Side-chain swaps in a minibinder against HypA

The target is the bacterial hydrogenase maturation factor HypA: MHELSISQSIAKTVLEKASEQEAKNILSVEIEIGELTFLNPEQVEFWLEEIFKKTPAKDAKIQIRRIHPQMKCQDCKWQGKINAKDDPLYHTYFFNPHCPQCGSSSLDIKKGRECLVRRIKMSR

The starting binder is: NNEEIEIEVKGDTIIVSISEESLRNLSPDDIREFLKKLLYFQKSGAKLLIVRIEDLSGKVYEFAAPITEARELIKRVDKFIKELLSQ

A model of the two together, with the target as the first chain:
């Protein structure tokens, strides 16, 4: 449900924007997927290719960029990237990174939860 | 007759790119329609609209305005396109 459902939403966005511009072909699509979504980019790409088969995007080059988590500490106002993959609790419900500057567990996620269409190249 | 456009979404900014090569393959009516379709971005939730035009030498010209001023942006871009294509 998750990769397919997300891929359907992405495809809808791509096709609607191309239709508004009356595109005959969609040449490429760039998608940003945050690592904290825990989506598998290969599965998203697979579903997008299947969904696009009978559309103007059937031959589109699909590019998926993974977005590394970026946090802001609420206590000391530190901002930066966290090496989340080095934490043994990464990918678990208990993932709770700490601020490298002050040790606080009160981090806001600024990047890493994206799932969006960044760029569409099309021809008429 | 390659009429390629690129739409980039960067936060609250929409960037639409087209080349002089593409523009020279369009009729004046097609250019007018391209420009009018930029108004669709007013419903996108964006705050800033940027139009980039790449000339035949590879130089890029940018025209930017708040999305609420898209009609004035279109007039500036139209004037530039007419001057560009007259060369």
């Amino acid at each position: 449900m998750h990769e397919l459902s997300i891929s359907q939403s992405i495809a809808k966005t791509v096709l609607e924007k191309a239709s508004e511009q009356e595109a005959k072909n969609i040449l490429s699509v760039e998608i940003e997927i945050g690592e904290l979504t825990f989506l598998n980019p290969e599965q998203v790409e697979f579903w997008l290719e299947e969904i696009f088969k009978k559309t103007p995007a059937k031959d589109a080059k699909i590019q998926i960029r993974r977005i590394h988590p970026q946090m802001k500490c609420q206590d000391c106002k530190w901002q930066g990237k966290i090496n989340a993959k080095d934490d043994p609790l990464y990918h678990t419900y208990f993932f709770n990174p700490h601020c490298p500057q002050c040790g606080s567990s009160s981090l806001d996620i600024k990047k890493g939860r994206e799932c969006l269409v960044r760029r569409i190249k099309m021809s008429r | 007759n390659n009429e390629e456009i690129e739409i980039e979404v960067k936060g609250d900014t929409i960037i639409v790119s087209i080349s002089e090569e593409s523009l020279r393959n369009l009729s004046p009516d097609d250019i007018r329609e391209f420009l009018k379709k930029l108004l669709y971005f007013q419903k996108s939730g964006a705050k800033l609209l940027i139009v980039r035009i790449e000339d035949l030498s590879g130089k890029v010209y940018e025209f930017a305005a708040p999305i609420t001023e898209a009609r004035e942006l279109i007039k500036r871009v139209d004037k530039f396109i007419k001057e560009l294509l007259s060369q």

All structures and binding outcomes here are computational estimates, and none has been measured.

The first candidate puts tyrosine in place of Glu6 and glutamine in place of Glu8, on the binder's first strand. Glu6 only grazes target residues 119 to 121, while Glu8 packs against and salt-bridges HypA's Arg119. The pair is predicted to diminish binding greatly. No reliable complex emerges; losing negative charge beside the arginine may contribute.

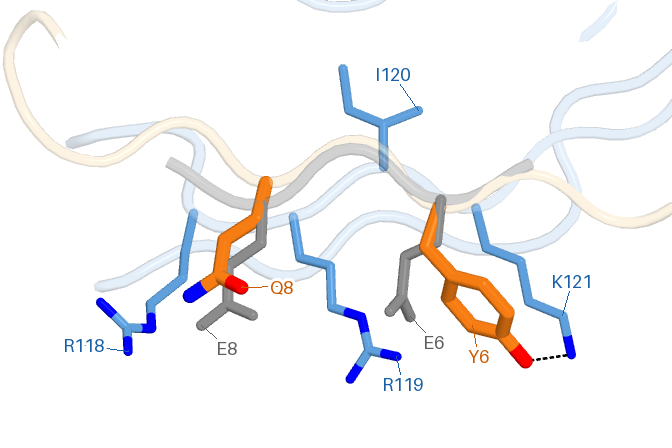
Tyrosine and glutamine (orange) in place of Glu6 and Glu8 (gray), with target Arg118 through Lys121 (blue). In every panel, a dashed line is a polar contact in that particular model; the discussion ignores those that don't recur across predictions.

Next come valine in place of Ile7 and serine in place of Lys43. Ile7 pairs its backbone with target Ile120 and leans on Met122; Lys43, on the binder's second helix, has no steady partner. A much weaker binder is expected, with no dependable pose. Valine may reach the methionine poorly, though either swap could be responsible.

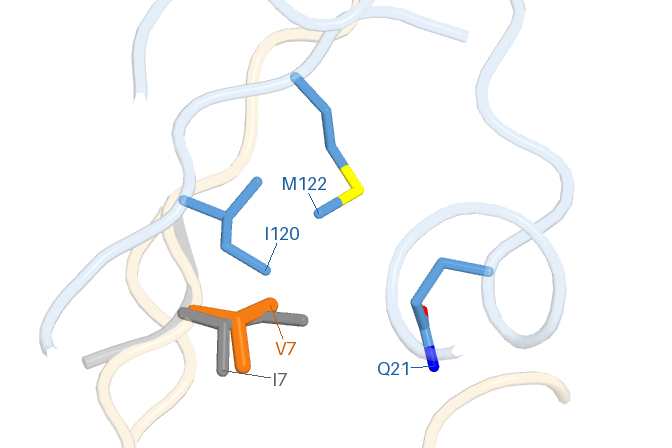
Valine in place of Ile7, with target Gln21, Ile120 and Met122.

Glutamine in place of Gly11 alters a binder loop residue with no lasting hold on HypA. Predicted binding diminishes sharply, and the docking is uncertain. Contacts do not explain this; perhaps the loop needs a backbone shape that glycine adopts easily.

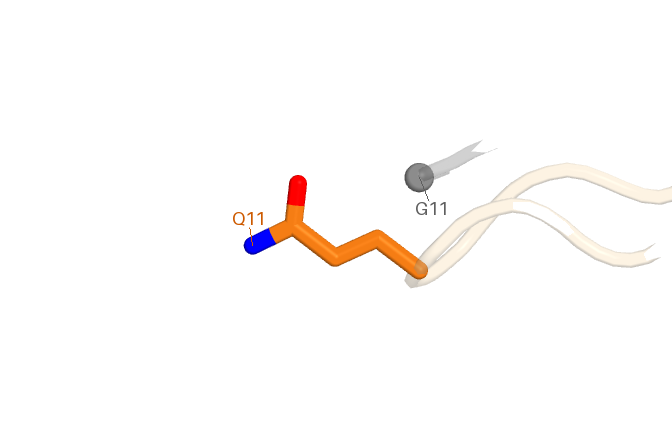
Glutamine in place of Gly11, with no target residue near enough to draw.

Aspartate in place of Glu8 shortens the side chain that bridges to target Arg119. This candidate is expected to be a weaker binder. It cannot be placed reliably, but since the charge is unchanged, glutamate's reach or its greater tolerance for strands probably matters.

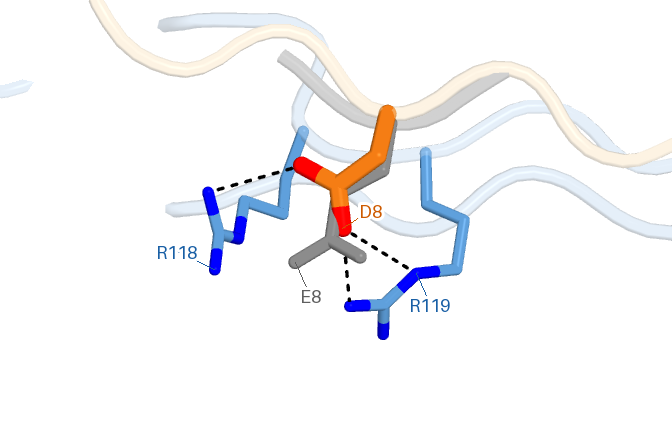
Aspartate in place of Glu8, with target Arg118 and Arg119.

Methionine goes in place of Ile5, which rests against target Gln21 and Met122 and pairs with the latter's backbone. The swap is predicted to diminish binding severely. There is no trustworthy pose to inspect, but branched isoleucine may brace the strand better than flexible methionine.

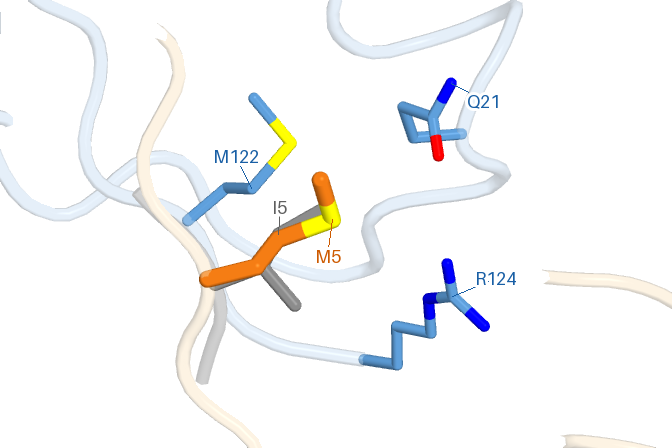
Methionine in place of Ile5, with target Gln21, Met122 and Arg124.

Another candidate has glycine in place of the lightly engaged Glu6 and asparagine in place of Lys43, which lacks steady target contact. It is expected to be a far weaker binder, and its position is unresolved. Glycine could loosen the strand, and asparagine the helix.

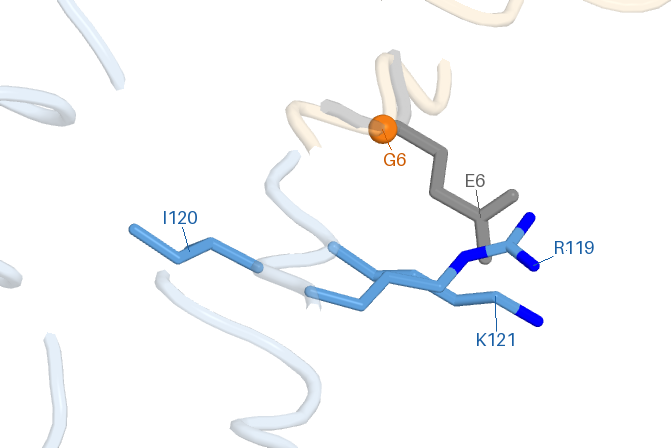
Glycine in place of Glu6, with target Arg119, Ile120 and Lys121.

Phenylalanine in place of Val9 enlarges a strand residue that holds target Arg118 through backbone hydrogen bonds alone. This is predicted to boost binding greatly. Backbone pairing persists, and the ring now meets HypA's Lys17, Val117 and Ile120, probably covering nonpolar surface between helix and strand that valine cannot reach. This becomes the working design.

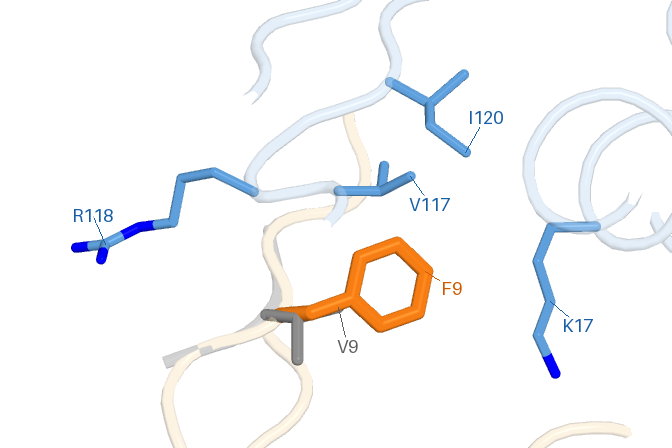
Phenylalanine in place of Val9, with target Lys17, Val117, Arg118 and Ile120.

Onto it go glutamine in place of Glu6 and phenylalanine in place of Lys37. Glu6 skims the target strand, whereas Lys37, on the second helix, contacts target Gln21 and salt-bridges Glu22. A much weaker binder is expected. No convincing complex forms; a ring may suit that polar patch badly, although the swaps cannot be separated.

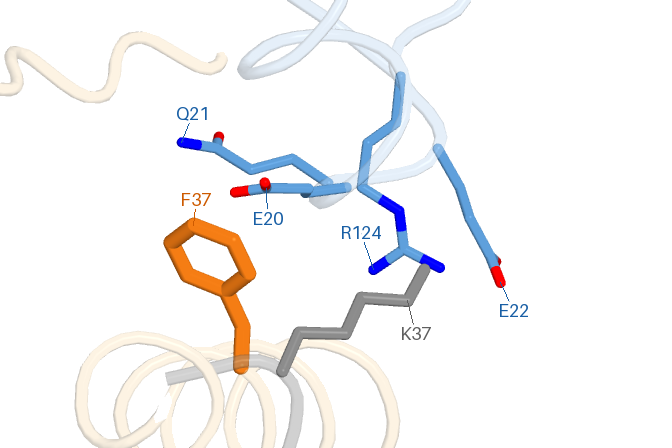
Phenylalanine in place of Lys37, with target Glu20, Gln21, Glu22 and Arg124.

Aspartate in place of Glu6, which brushes target Arg119 through Lys121, is predicted to diminish binding. Asp6 gains packing and a salt bridge with that arginine, but the binder's Glu8 stops packing there. The new contact seems to come at a neighbor's expense.

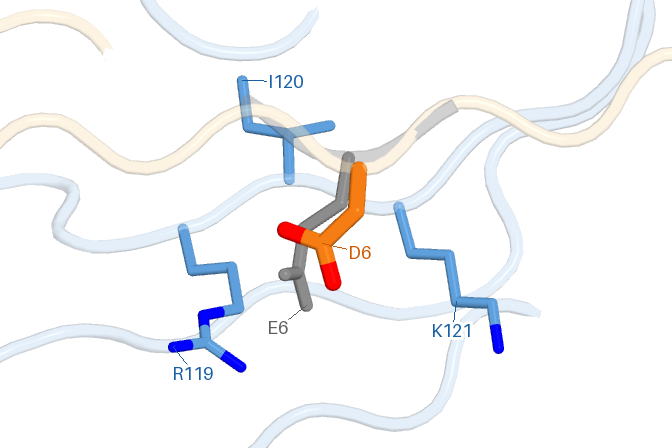
Aspartate in place of Glu6, with target Arg119, Ile120 and Lys121.

Valine in place of Glu3 comes with arginine in place of Glu33. Glu3, in a loop, holds target Arg124 by backbone pairing, packing and a salt bridge; Glu33, on the second helix, has no regular contact. Together the swaps are predicted to boost binding, and both enter the working design. Val3 keeps everything but the salt bridge, and the binder's Ile5 now also lies against Arg124. That packing may outweigh Arg33's like charge near the same arginine, but neither swap can be credited alone.

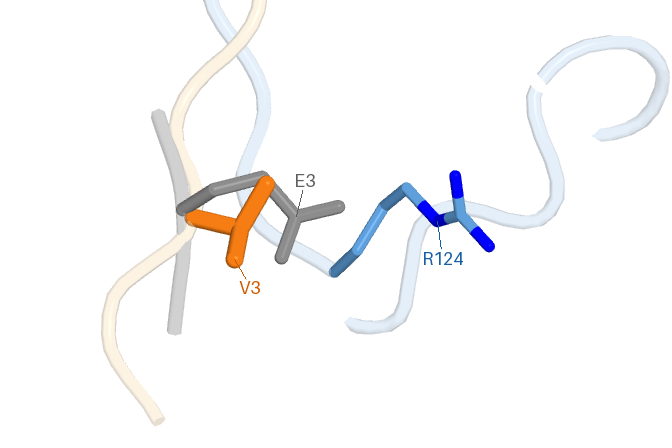
Valine in place of Glu3, with target Arg124.

The next candidate carries lysine in place of Glu4 and isoleucine in place of Lys10. Glu4 touches target Leu27 and salt-bridges Lys121, while Lys10 sits near the positive target Arg118. The expected result is a weaker binder. Ile10 reaches HypA's Arg119, but Lys4 scarcely engages, and the binder shifts, losing backbone bonds at Val3 and Ile5 as Ile5 pairs with target Arg124 instead. Charge reversal beside Lys121 plausibly upsets the strand alignment.

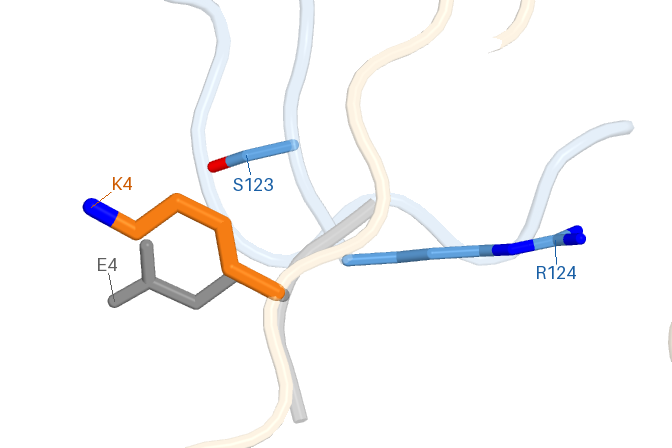
Lysine in place of Glu4, with the old binder laid onto the new pose beside target Ser123 and Arg124.

Tryptophan goes in place of Asp30, a second-helix residue just within reach of target Arg124. Binding is predicted to diminish. The ring settles on that arginine, and the helix gains contacts with target Glu20 and Gln21, but the binder's Ile5 leaves Arg124 and its Phe9 leaves target Val117. The strand's packing appears to be worth more.

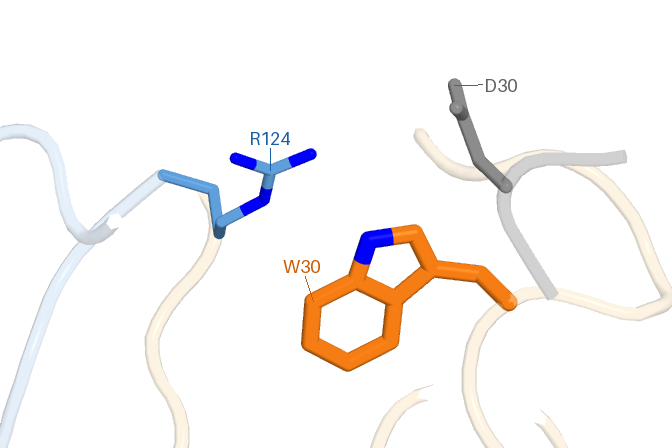
Tryptophan in place of Asp30, with target Arg124.

Asparagine in place of Lys37 removes a charge that pairs with target Glu22 but also approaches target Arg124. This candidate is expected to be a stronger binder and becomes the working design. Asn37 hydrogen-bonds to HypA's Gln21 and Glu22, and the binder's Phe41 closes onto Gln21. A neutral amide likely keeps polar contact while relieving repulsion.

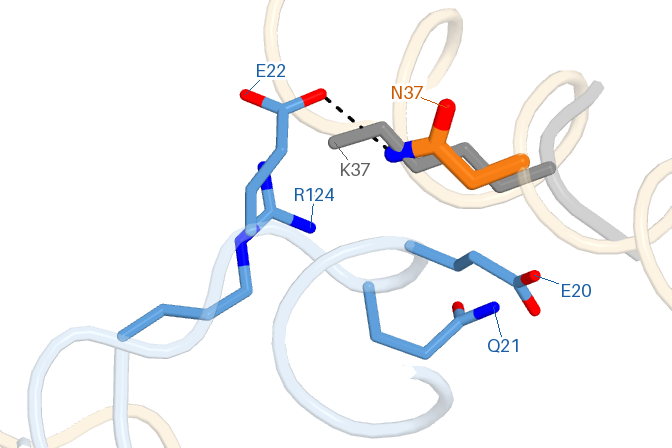
Asparagine in place of Lys37, with target Glu20, Gln21, Glu22 and Arg124.

Lysine in place of Phe9 is combined with leucine in place of Gly11. The ring covers target Lys17, Val117 and Ile120, and the glycine hardly meets target Arg118. Predicted binding diminishes steeply. Lys9 retains backbone pairing without the packing, and Leu11 finds no partner. Losing the ring probably hurts, and the loop may be strained too.

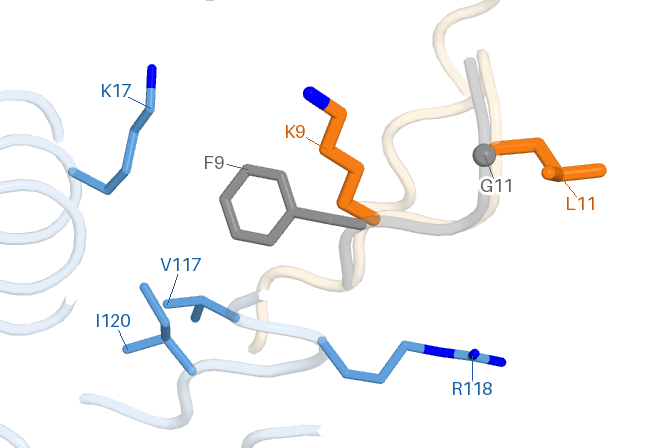
Lysine and leucine in place of Phe9 and Gly11, with target Lys17, Val117, Arg118 and Ile120.

With glutamate in place of Tyr40, a helix residue lying against target Glu20, predicted binding is essentially unchanged. Glu40 still packs there despite the like charge, suggesting a tolerant position. The working design keeps tyrosine.

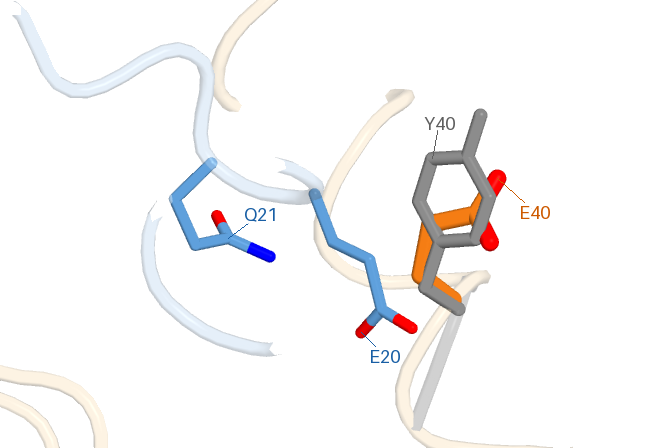
Glutamate in place of Tyr40, with target Glu20 and Gln21.

Serine in place of Phe34 trims a helix residue in glancing contact with target Gln21 and Arg124. A comparable binder is expected, and the swap is not kept. Ser34 hydrogen-bonds to that arginine and the binder's Arg33 meets target Glu22, apparently without net benefit.

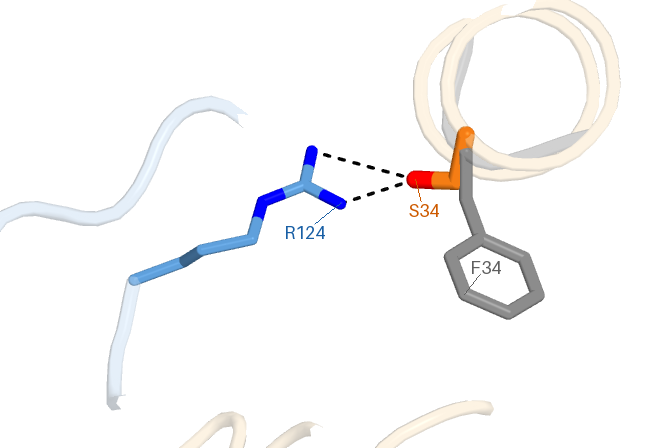
Serine in place of Phe34, with target Arg124.

Proline in place of Leu38, which only skirts target Gln21, is predicted to diminish binding heavily. The binder's Asn37 loses target Glu22, and its Phe41 moves from target Gln21 to Lys17. Proline lacks a backbone amide hydrogen and probably distorts the second helix.

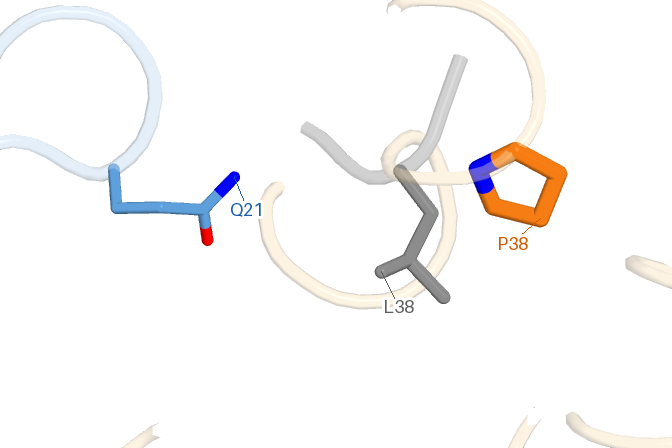
Proline in place of Leu38, with target Gln21.

Tryptophan goes in place of Ile7, the strand partner of target Ile120 and Met122. It is expected to give a weaker binder. Trp7 keeps those partners and adds HypA's Lys17, Ala18 and Gln21, so contacts alone do not explain the loss; its bulk may crowd the interface.

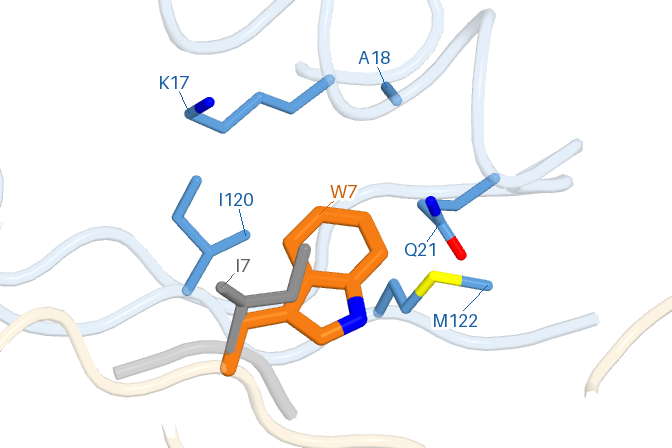
Tryptophan in place of Ile7, with target Lys17, Ala18, Gln21, Ile120 and Met122.

The best design overall carries Val3, Phe9, Arg33 and Asn37, and is expected to be a much stronger binder than the start: NNVEIEIEFKGDTIIVSISEESLRNLSPDDIRRFLKNLLYFQKSGAKLLIVRIEDLSGKVYEFAAPITEARELIKRVDKFIKELLSQ

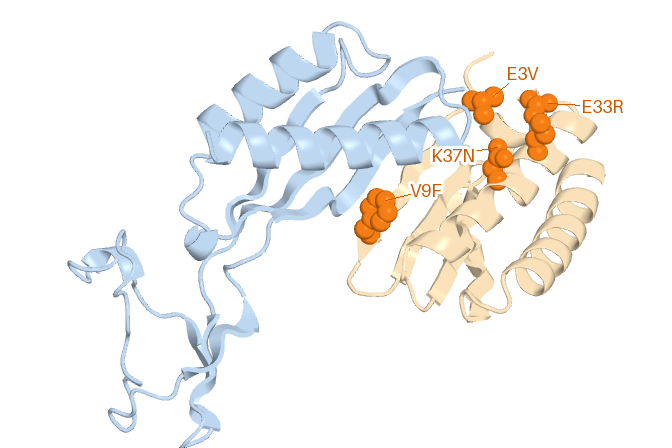
The final complex, with HypA pale blue, the binder pale orange and side chains changed from the start as orange spheres.

The predictions favor a binder strand that pairs along HypA from Arg118 to Arg124, with isoleucines at binder positions 5 and 7 against target Met122 and an aromatic ring at position 9. They favor glutamates on the strand's other face, at 4 for target Lys121 and at 6 and 8 for target Arg119. On the binder's second helix, a neutral polar residue suits position 37, while 34 and 40 appear tolerant. Val3 and Arg33 are supported only as a pair. The predictions argue against shortening the glutamates at 6 and 8, replacing Gly11, putting proline in the helix, placing tryptophan at 7 or 30 and, less certainly, reversing the charge at 4.